Target, a tetratricopeptide repeat protein from Rhodobacterales: MVSLIVAAFIYIPKYLDEEQRARDNSKGCKQYREFLQTAENWNKLGDTDQAKGVYNIAIDLFRKGKCTRIH

Starting design, a 76-residue minibinder: NKKKKKIKKKVKKIIRKLFKNPNTIPDVLGIVSQLLDLLDEIDDDDDDDEIESELFRALDYAHKAIASMLAARARN

Here is the predicted structure of the unmutated complex.
């Protein structure tokens, strides 16, 4: 019976996914996503200089929040 | 400590600047940069959570200001 090996295949990916969710739900990563969306909205209006400034803030928040998912 | 008290005082002054004057996007981004610099300064001890929470609240207000400027511009 290989129940420990089967359990590892089921639970290790779930544990890693939960860790990634915890990091991406941090306050810094939530702020990253909000600033990123706002930068994209400024780009849609054609104001790329302002969008660039907001984008740089989002990148800084991504690094400070130790986020895992890039958008 | 005196260092943490100075940081809390700076955070409150920055928040007051955000609420007193609707600023241009570069002005708000400069304020956000100051907040991020303060966030780096407090990343040394266990008591980061309280000051860090105030800093993220200020960042949320700054984001709302930028989003409001976007909405006003889209209306025109």
């Amino acid at each position: 019976m290989v129940s420990l090996i089967v359990a590892a295949f089921i639970y290790i990916p779930k544990y890693l996914d939960e860790e990634q969710r915890a990091r991406d739900n941090s306050k810094g990563c939530k702020q990253y996503r909000e600033f990123l969306q706002t930068a994209e909205n400024w780009n849609k209006l054609g104001d790329t200089d302002q969008a660039k400034g907001v984008y740089n803030i989002a990148i800084d928040l991504f690094r400070k929040g130790k986020c895992t998912r890039i958008h | 400590n005196k260092k943490k008290k100075k940081i809390k005082k700076k955070v409150k002054k920055i928040i007051r600047k955000l609420f007193k004057n609707p600023n241009t996007i570069p002005d708000v981004l400069g304020i956000v940069s100051q907040l991020l610099d303060l966030l780096d300064e407090i990343d040394d001890d266990d008591d980061d959570d309280e000051i860090e929470s105030e800093l993220f609240r200020a960042l949320d207000y700054a984001h709302k200001a930028i989003a409001s400027m976007l909405a006003a511009r889209a209306r025109n």

The site is mostly helical. Binder helix 2 lies along the target stretch from Gln50 to Lys64 and also reaches Trp42, while helix 3 runs from target Lys27 past Phe35, Trp42 and Leu45 to the loop residue Asp47. All structures and outcomes here come from computation, not from binding experiments.

## Mutant 1: positions 53, 56 and 69

The first mutant combines p.Ser53Asp, p.Phe56Ile and p.Met69Ile in helix 3. Ser53 hydrogen-bonds to target Lys27, Phe56 rests against target Lys27 and Gly28, and Met69 grazes target Trp42.

The combination is predicted to diminish binding, and no reliable complex emerges. Two β-branched isoleucines may suit the helix poorly, but the three mutations cannot be judged separately.

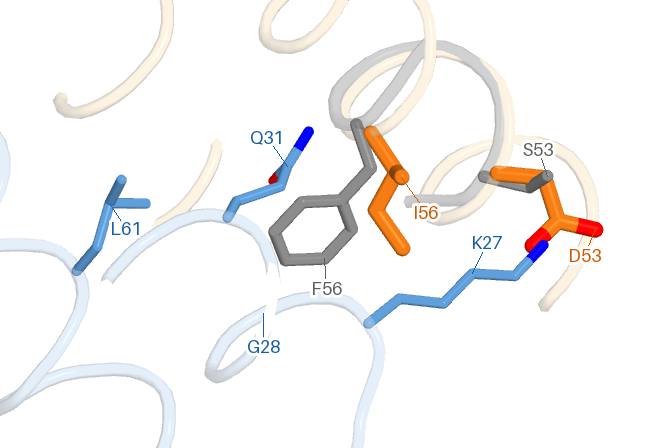
Binder p.Phe56Ile and p.Ser53Asp with target Lys27, Gly28, Gln31 and Leu61; old side chains are gray, new ones orange and target residues blue. Throughout, dashed lines are the polar contacts of just the one model drawn; the discussion ignores those that don't recur across predictions.

## Mutant 2: position 63

The mutation p.His63Leu replaces a helix 3 residue that touches target Glu34 and Phe35 and hydrogen-bonds to both the Glu34 backbone and Thr38.

Computed binding goes down, and the binder's placement becomes uncertain. Leucine offers similar bulk but no side-chain hydrogen bonds, which probably matters beside these polar groups.

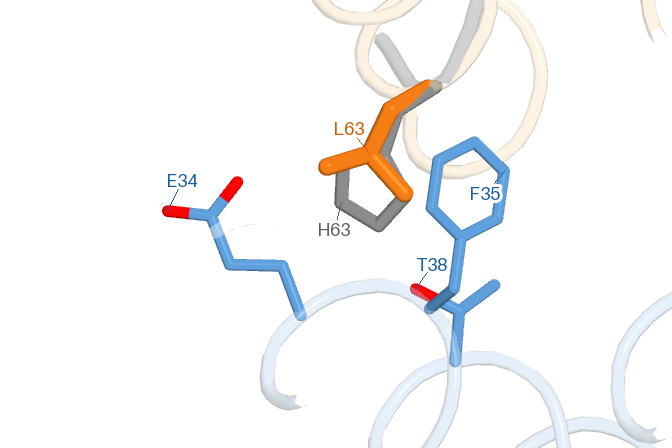
Binder p.His63Leu with target Glu34, Phe35 and Thr38.

## Mutant 3: positions 63 and 74

Here p.His63Arg accompanies p.Ala74Lys. His63 sits against target Glu34, Phe35 and Thr38, and Ala74 touches target Leu45.

The pair ranks lower and yields no dependable binding mode. Arginine may be too long to reproduce histidine's hydrogen bonds, or lysine may fit badly beside Leu45.

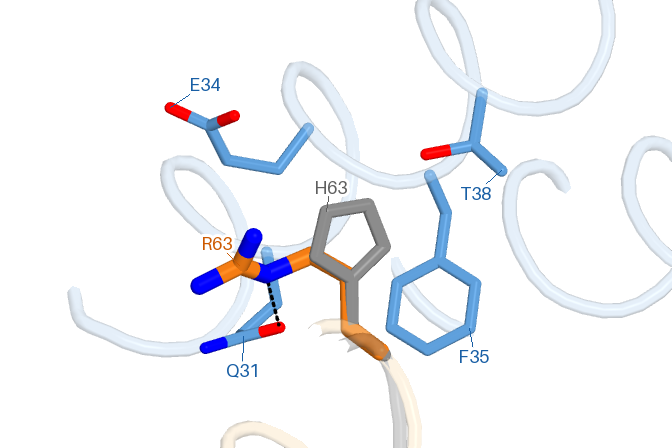
Binder p.His63Arg with target Gln31, Glu34, Phe35 and Thr38.

## Mutant 4: position 73

Near the end of helix 3, p.Arg73Ile changes a residue that lies against target Trp42 and forms a salt bridge with target Asp47.

This is predicted to be deleterious, leaving the complex poorly defined. Isoleucine is hydrophobic enough for Trp42, but it likely lacks the reach and charge needed to pair with Asp47.

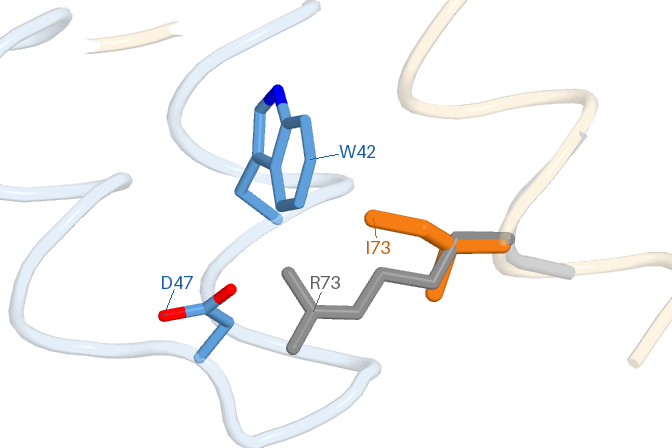
Binder p.Arg73Ile with target Trp42 and Asp47.

## Mutant 5: position 36

In helix 2, p.Leu36Met alters a side chain nestled among target Ile57, Asp60, Leu61 and Lys64.

The change is predicted to be neutral and is not kept. Methionine retains target Asp60 and Leu61 but loses Ile57 and Lys64, and binder Ala74 loses target Leu45. A flexible hydrophobic chain appears to be an adequate substitute here.

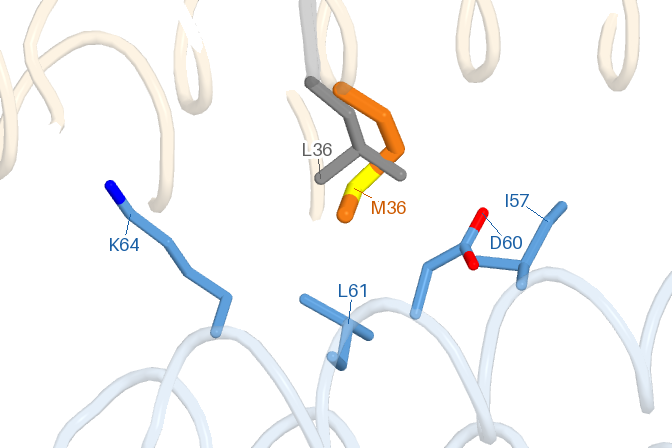
Binder p.Leu36Met with target Ile57, Asp60, Leu61 and Lys64.

## Mutant 6: position 36

With p.Leu36Asn, the same leucine, between target Ile57, Asp60, Leu61 and Lys64, gives way to an amide.

The mutant is predicted to bind more weakly and has no trustworthy docked structure. Since methionine is tolerated, the likely cost is putting a short polar group against nonpolar Ile57 and Leu61.

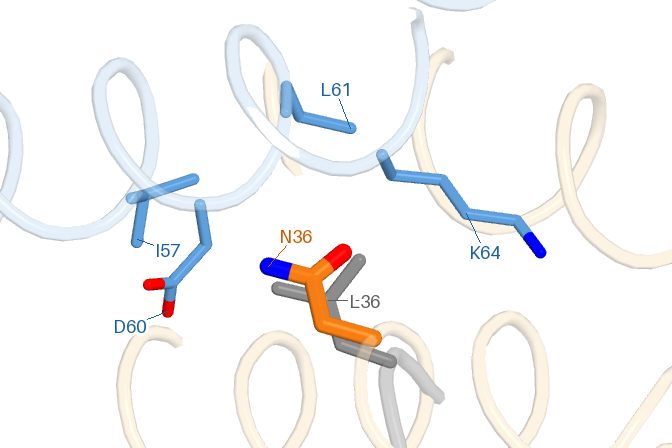
Binder p.Leu36Asn with target Ile57, Asp60, Leu61 and Lys64.

## Mutant 7: positions 40, 59 and 63

This mutant carries p.Asp40Tyr, p.Leu59Asn and p.His63Arg. Asp40 forms a salt bridge with target Lys64, Leu59 brushes target Gln31, Phe35 and Leu61, and His63 bonds to target Glu34 and Thr38.

It ranks lower, with no clear placement on the target. Removing a salt bridge, a hydrophobic side chain and the histidine together leaves several plausible causes.

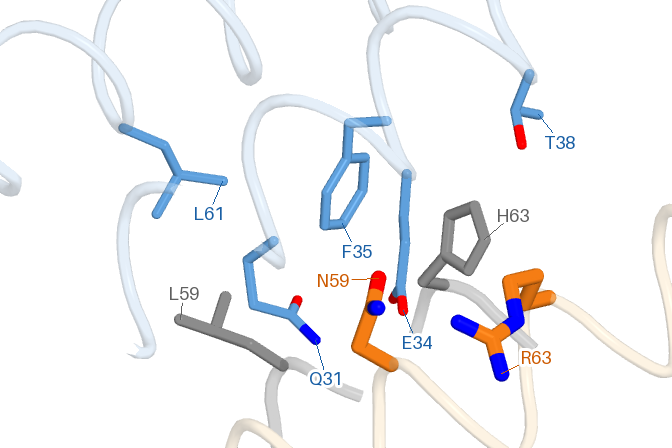
Binder p.His63Arg and p.Leu59Asn, overlaid on the earlier design's pose, with target Gln31, Glu34, Phe35, Thr38 and Leu61.

## Mutant 8: position 25

The mutation p.Ile25Met affects a helix 2 residue in contact with target Trp42 and Gln50.

It is predicted to boost binding greatly, and this becomes the best design so far. Met25 keeps the same partners, while binder Ile66 now meets target Trp42 and binder Arg73 meets target Leu45. The unbranched, flexible methionine may let both helices settle more closely around the tryptophan.

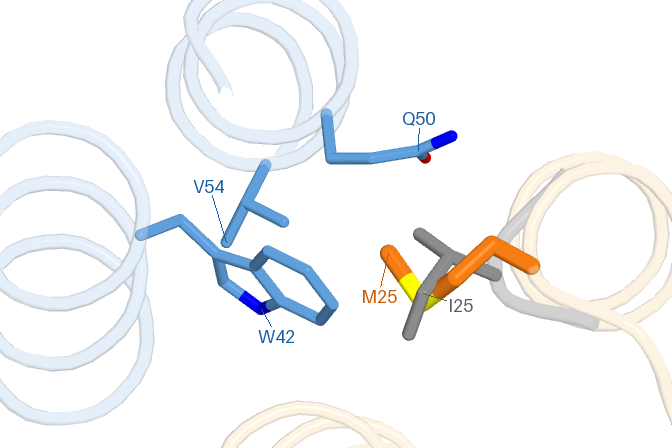
Binder p.Ile25Met with target Trp42, Gln50 and Val54.

## Mutant 9: positions 63 and 73

On the Met25 design, p.His63Ile joins p.Arg73Asn. His63 hydrogen-bonds to target Glu34 and Thr38, while Arg73 touches target Trp42 and Leu45 and pairs with Asp47.

Computed binding drops steeply, and the complex cannot be modelled with confidence. Both positions are sensitive when changed alone, so losing the histidine's hydrogen bonds and the salt bridge may each contribute.

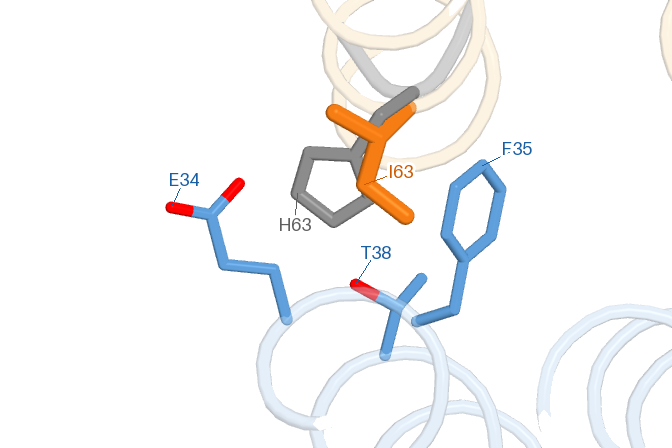
Binder p.His63Ile with target Glu34, Phe35 and Thr38.

## Mutant 10: positions 56 and 73

Next come p.Phe56His and p.Arg73Lys. Phe56 now lies against target Lys27, Gly28 and Gln31, with a backbone hydrogen bond to Gln31. Arg73 spans target Trp42, Leu45 and Asp47.

The mutant is predicted to bind more tightly, and both mutations are carried forward. His56 loses Gly28 but adds a hydrogen bond to Gln31, and Lys73 preserves the arginine's contacts, salt bridge included. Binder Asp60 gains a salt bridge with target Lys27 and a hydrogen bond to Gln31. This richer polar network could explain the gain, though neither mutation is tested alone.

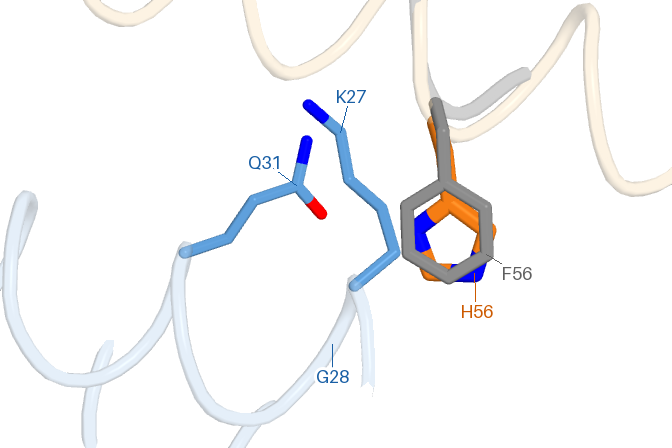
Binder p.Phe56His with target Lys27, Gly28 and Gln31.

## Mutant 11: positions 59 and 69

Helix 3 receives p.Leu59Tyr and p.Met69Val. Leu59 only skims target Gln31, Phe35 and Leu61, and Met69 by now rests on target Trp42.

The mutant ranks far below the best design so far. Tyr59 engages target Phe35, Ile57 and Leu61, Val69 still touches Trp42, and binder Ile66 gains target Val54. However, binder Leu36 loses target Leu61, and binder Asp40 no longer lies snugly against target Lys64. The bulky tyrosine may displace helix 2, or valine may weaken helix 3; new contacts do not guarantee a better fit.

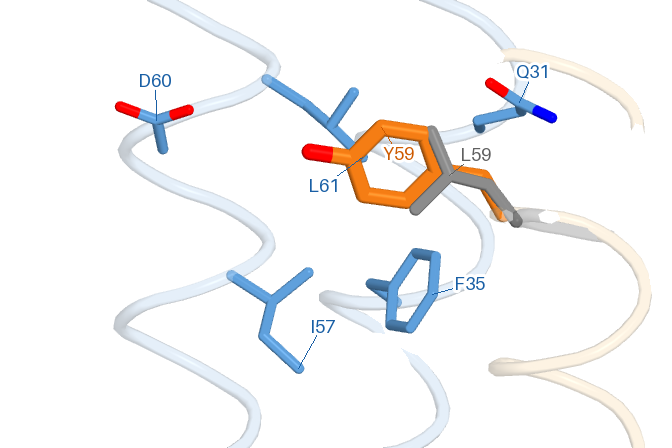
Binder p.Leu59Tyr with target Gln31, Phe35, Ile57, Asp60 and Leu61.

## Mutant 12: positions 8, 19 and 64

This mutant combines p.Lys8Leu and p.Phe19Lys in helix 1 with p.Lys64Glu in helix 3. None of these binder residues has a persistent contact with the target.

Computed binding goes up, and all three enter the best design so far. The new side chains make no lasting target contacts either, so contacts do not explain the gain. An effect on the binder's own fold or charge is possible.

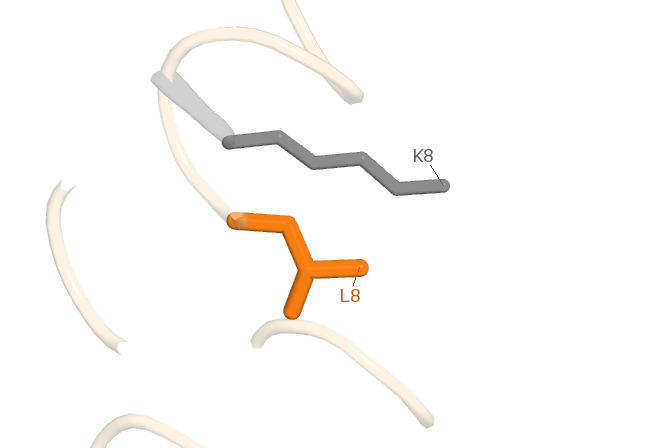
Binder p.Lys8Leu, with no target residue near enough to be drawn.

## Mutant 13: positions 63, 65 and 69

Here p.His63Leu comes with p.Ala65Arg and p.Met69Leu. His63 bonds to target Glu34 and Thr38, Ala65 has no regular target partner, and Met69 touches target Trp42.

The set is predicted to be deleterious. Leu63 stays against Glu34 and Phe35 but makes no hydrogen bonds, Arg65 finds no partner, and Leu69 keeps Trp42. Binder Leu59 gains target Gln31. The missing hydrogen bonds are the likeliest cause, in line with mutant 2.

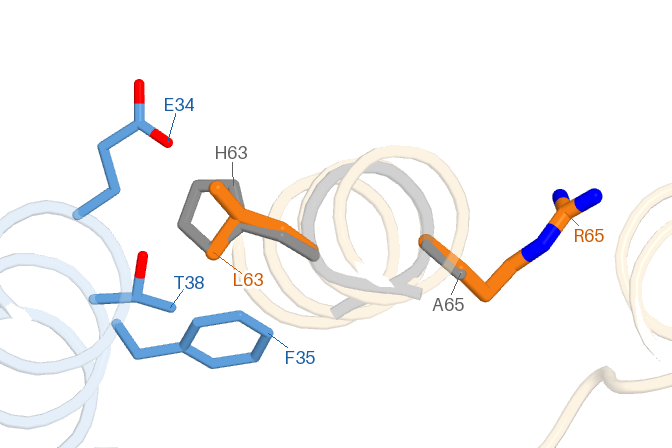
Binder p.His63Leu and p.Ala65Arg with target Glu34, Phe35 and Thr38.

## Mutant 14: positions 32, 39 and 60

The mutations are p.Val32Ile, p.Leu39Ile and p.Asp60Tyr. In helix 2, Val32 touches target Ile57 and Leu39 touches target Lys64. Binder Asp60 bonds to target Lys27 and Gln31 but sits near the like charge of target Glu34.

Together they are predicted to diminish binding. Both isoleucines keep their partners, and Ile32 adds target Phe35, but Tyr60 merely grazes Gln31. Binder Leu59 gains target Gln31 and binder Ile66 gains target Val54, while binder Asp40 fits less closely against target Lys64. Losing the aspartate's bonds may outweigh relieving its repulsion, although that mutation is not isolated.

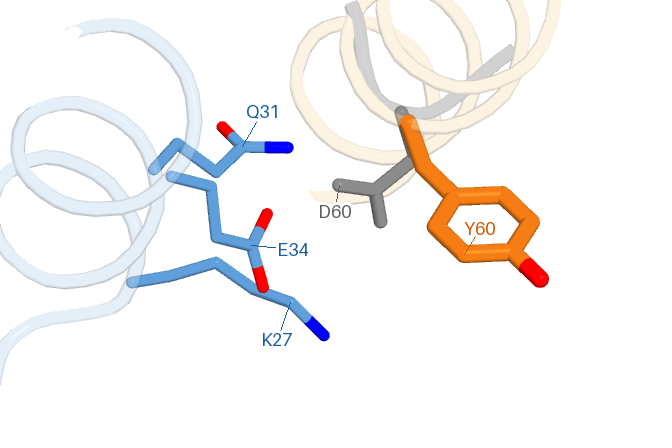
Binder p.Asp60Tyr with target Lys27, Gln31 and Glu34.

## Mutant 15: positions 11 and 63

This mutant pairs p.Val11Ala with p.His63Leu. Val11, in helix 1, makes no stable target contact, whereas His63 engages target Glu34, Phe35 and Thr38.

It ranks lower. Leu63 touches the same residues without hydrogen bonding, and Ala11 remains clear of the target. Binder Leu59 gains target Gln31, and binder Lys73 loses target Leu45. Filling the histidine's space again seems insufficient, though Ala11 could also affect the fold.

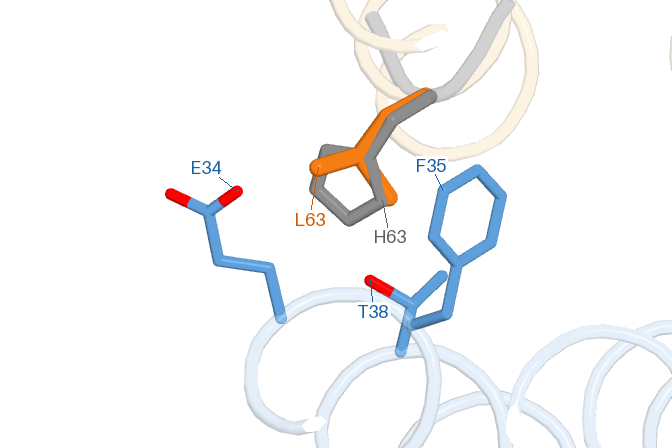
Binder p.His63Leu with target Glu34, Phe35 and Thr38.

## Mutant 16: position 63

On its own, p.His63Asn puts an amide in place of the ring that lies against target Phe35 and bonds to target Glu34 and Thr38.

The mutant is predicted to bind much more weakly, with no convincing bound arrangement. Asparagine can form hydrogen bonds, so polarity alone appears insufficient; histidine's reach and flat ring probably matter too.

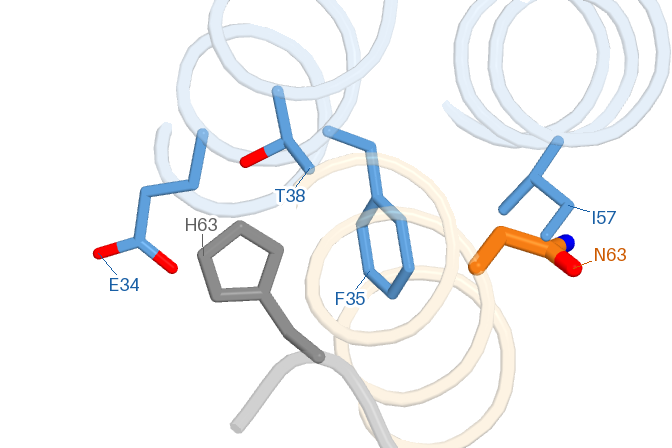
Binder p.His63Asn, overlaid on the earlier design's pose, with target Glu34, Phe35, Thr38 and Ile57.

## The best design and what the target favors

Mutant 12 is the best overall, ranking far above the start with a confidently predicted interface. It carries p.Lys8Leu, p.Phe19Lys, p.Ile25Met, p.Phe56His, p.Lys64Glu and p.Arg73Lys.

Final sequence: NKKKKKILKKVKKIIRKLKKNPNTMPDVLGIVSQLLDLLDEIDDDDDDDEIESELHRALDYAHEAIASMLAAKARN

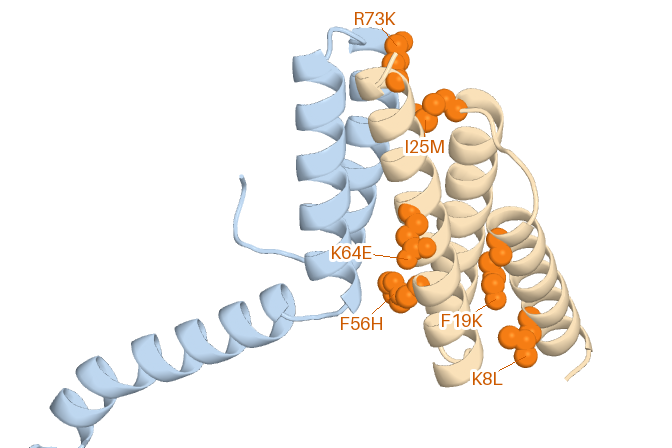
The whole final complex, with the target pale blue, the binder pale orange and side chains that differ from the start as orange spheres.

The predictions favor hydrophobic enclosure of target Trp42 by binder Met25, Ile66, Met69 and Leu70, with methionine over isoleucine at 25 giving the clearest single gain. Binder position 73 suits a long cation, lysine or arginine, that crosses target Trp42 and Leu45 to reach Asp47. Binder position 36 suits leucine or methionine against target Leu61, alongside the salt bridge from binder Asp40 to target Lys64.

On the polar side, the predictions favor keeping binder His63 against target Glu34, Phe35 and Thr38, since every mutant replacing it ranks lower. Binder His56 and Asp60 appear well matched to target Lys27 and Gln31, though that evidence comes from combined mutations.

The computed results argue against leucine or asparagine at binder position 63, isoleucine at 73 and asparagine at 36. Tyrosine at 59 or 60 and β-branched residues at 69 also warrant caution, but they are tested only alongside other changes.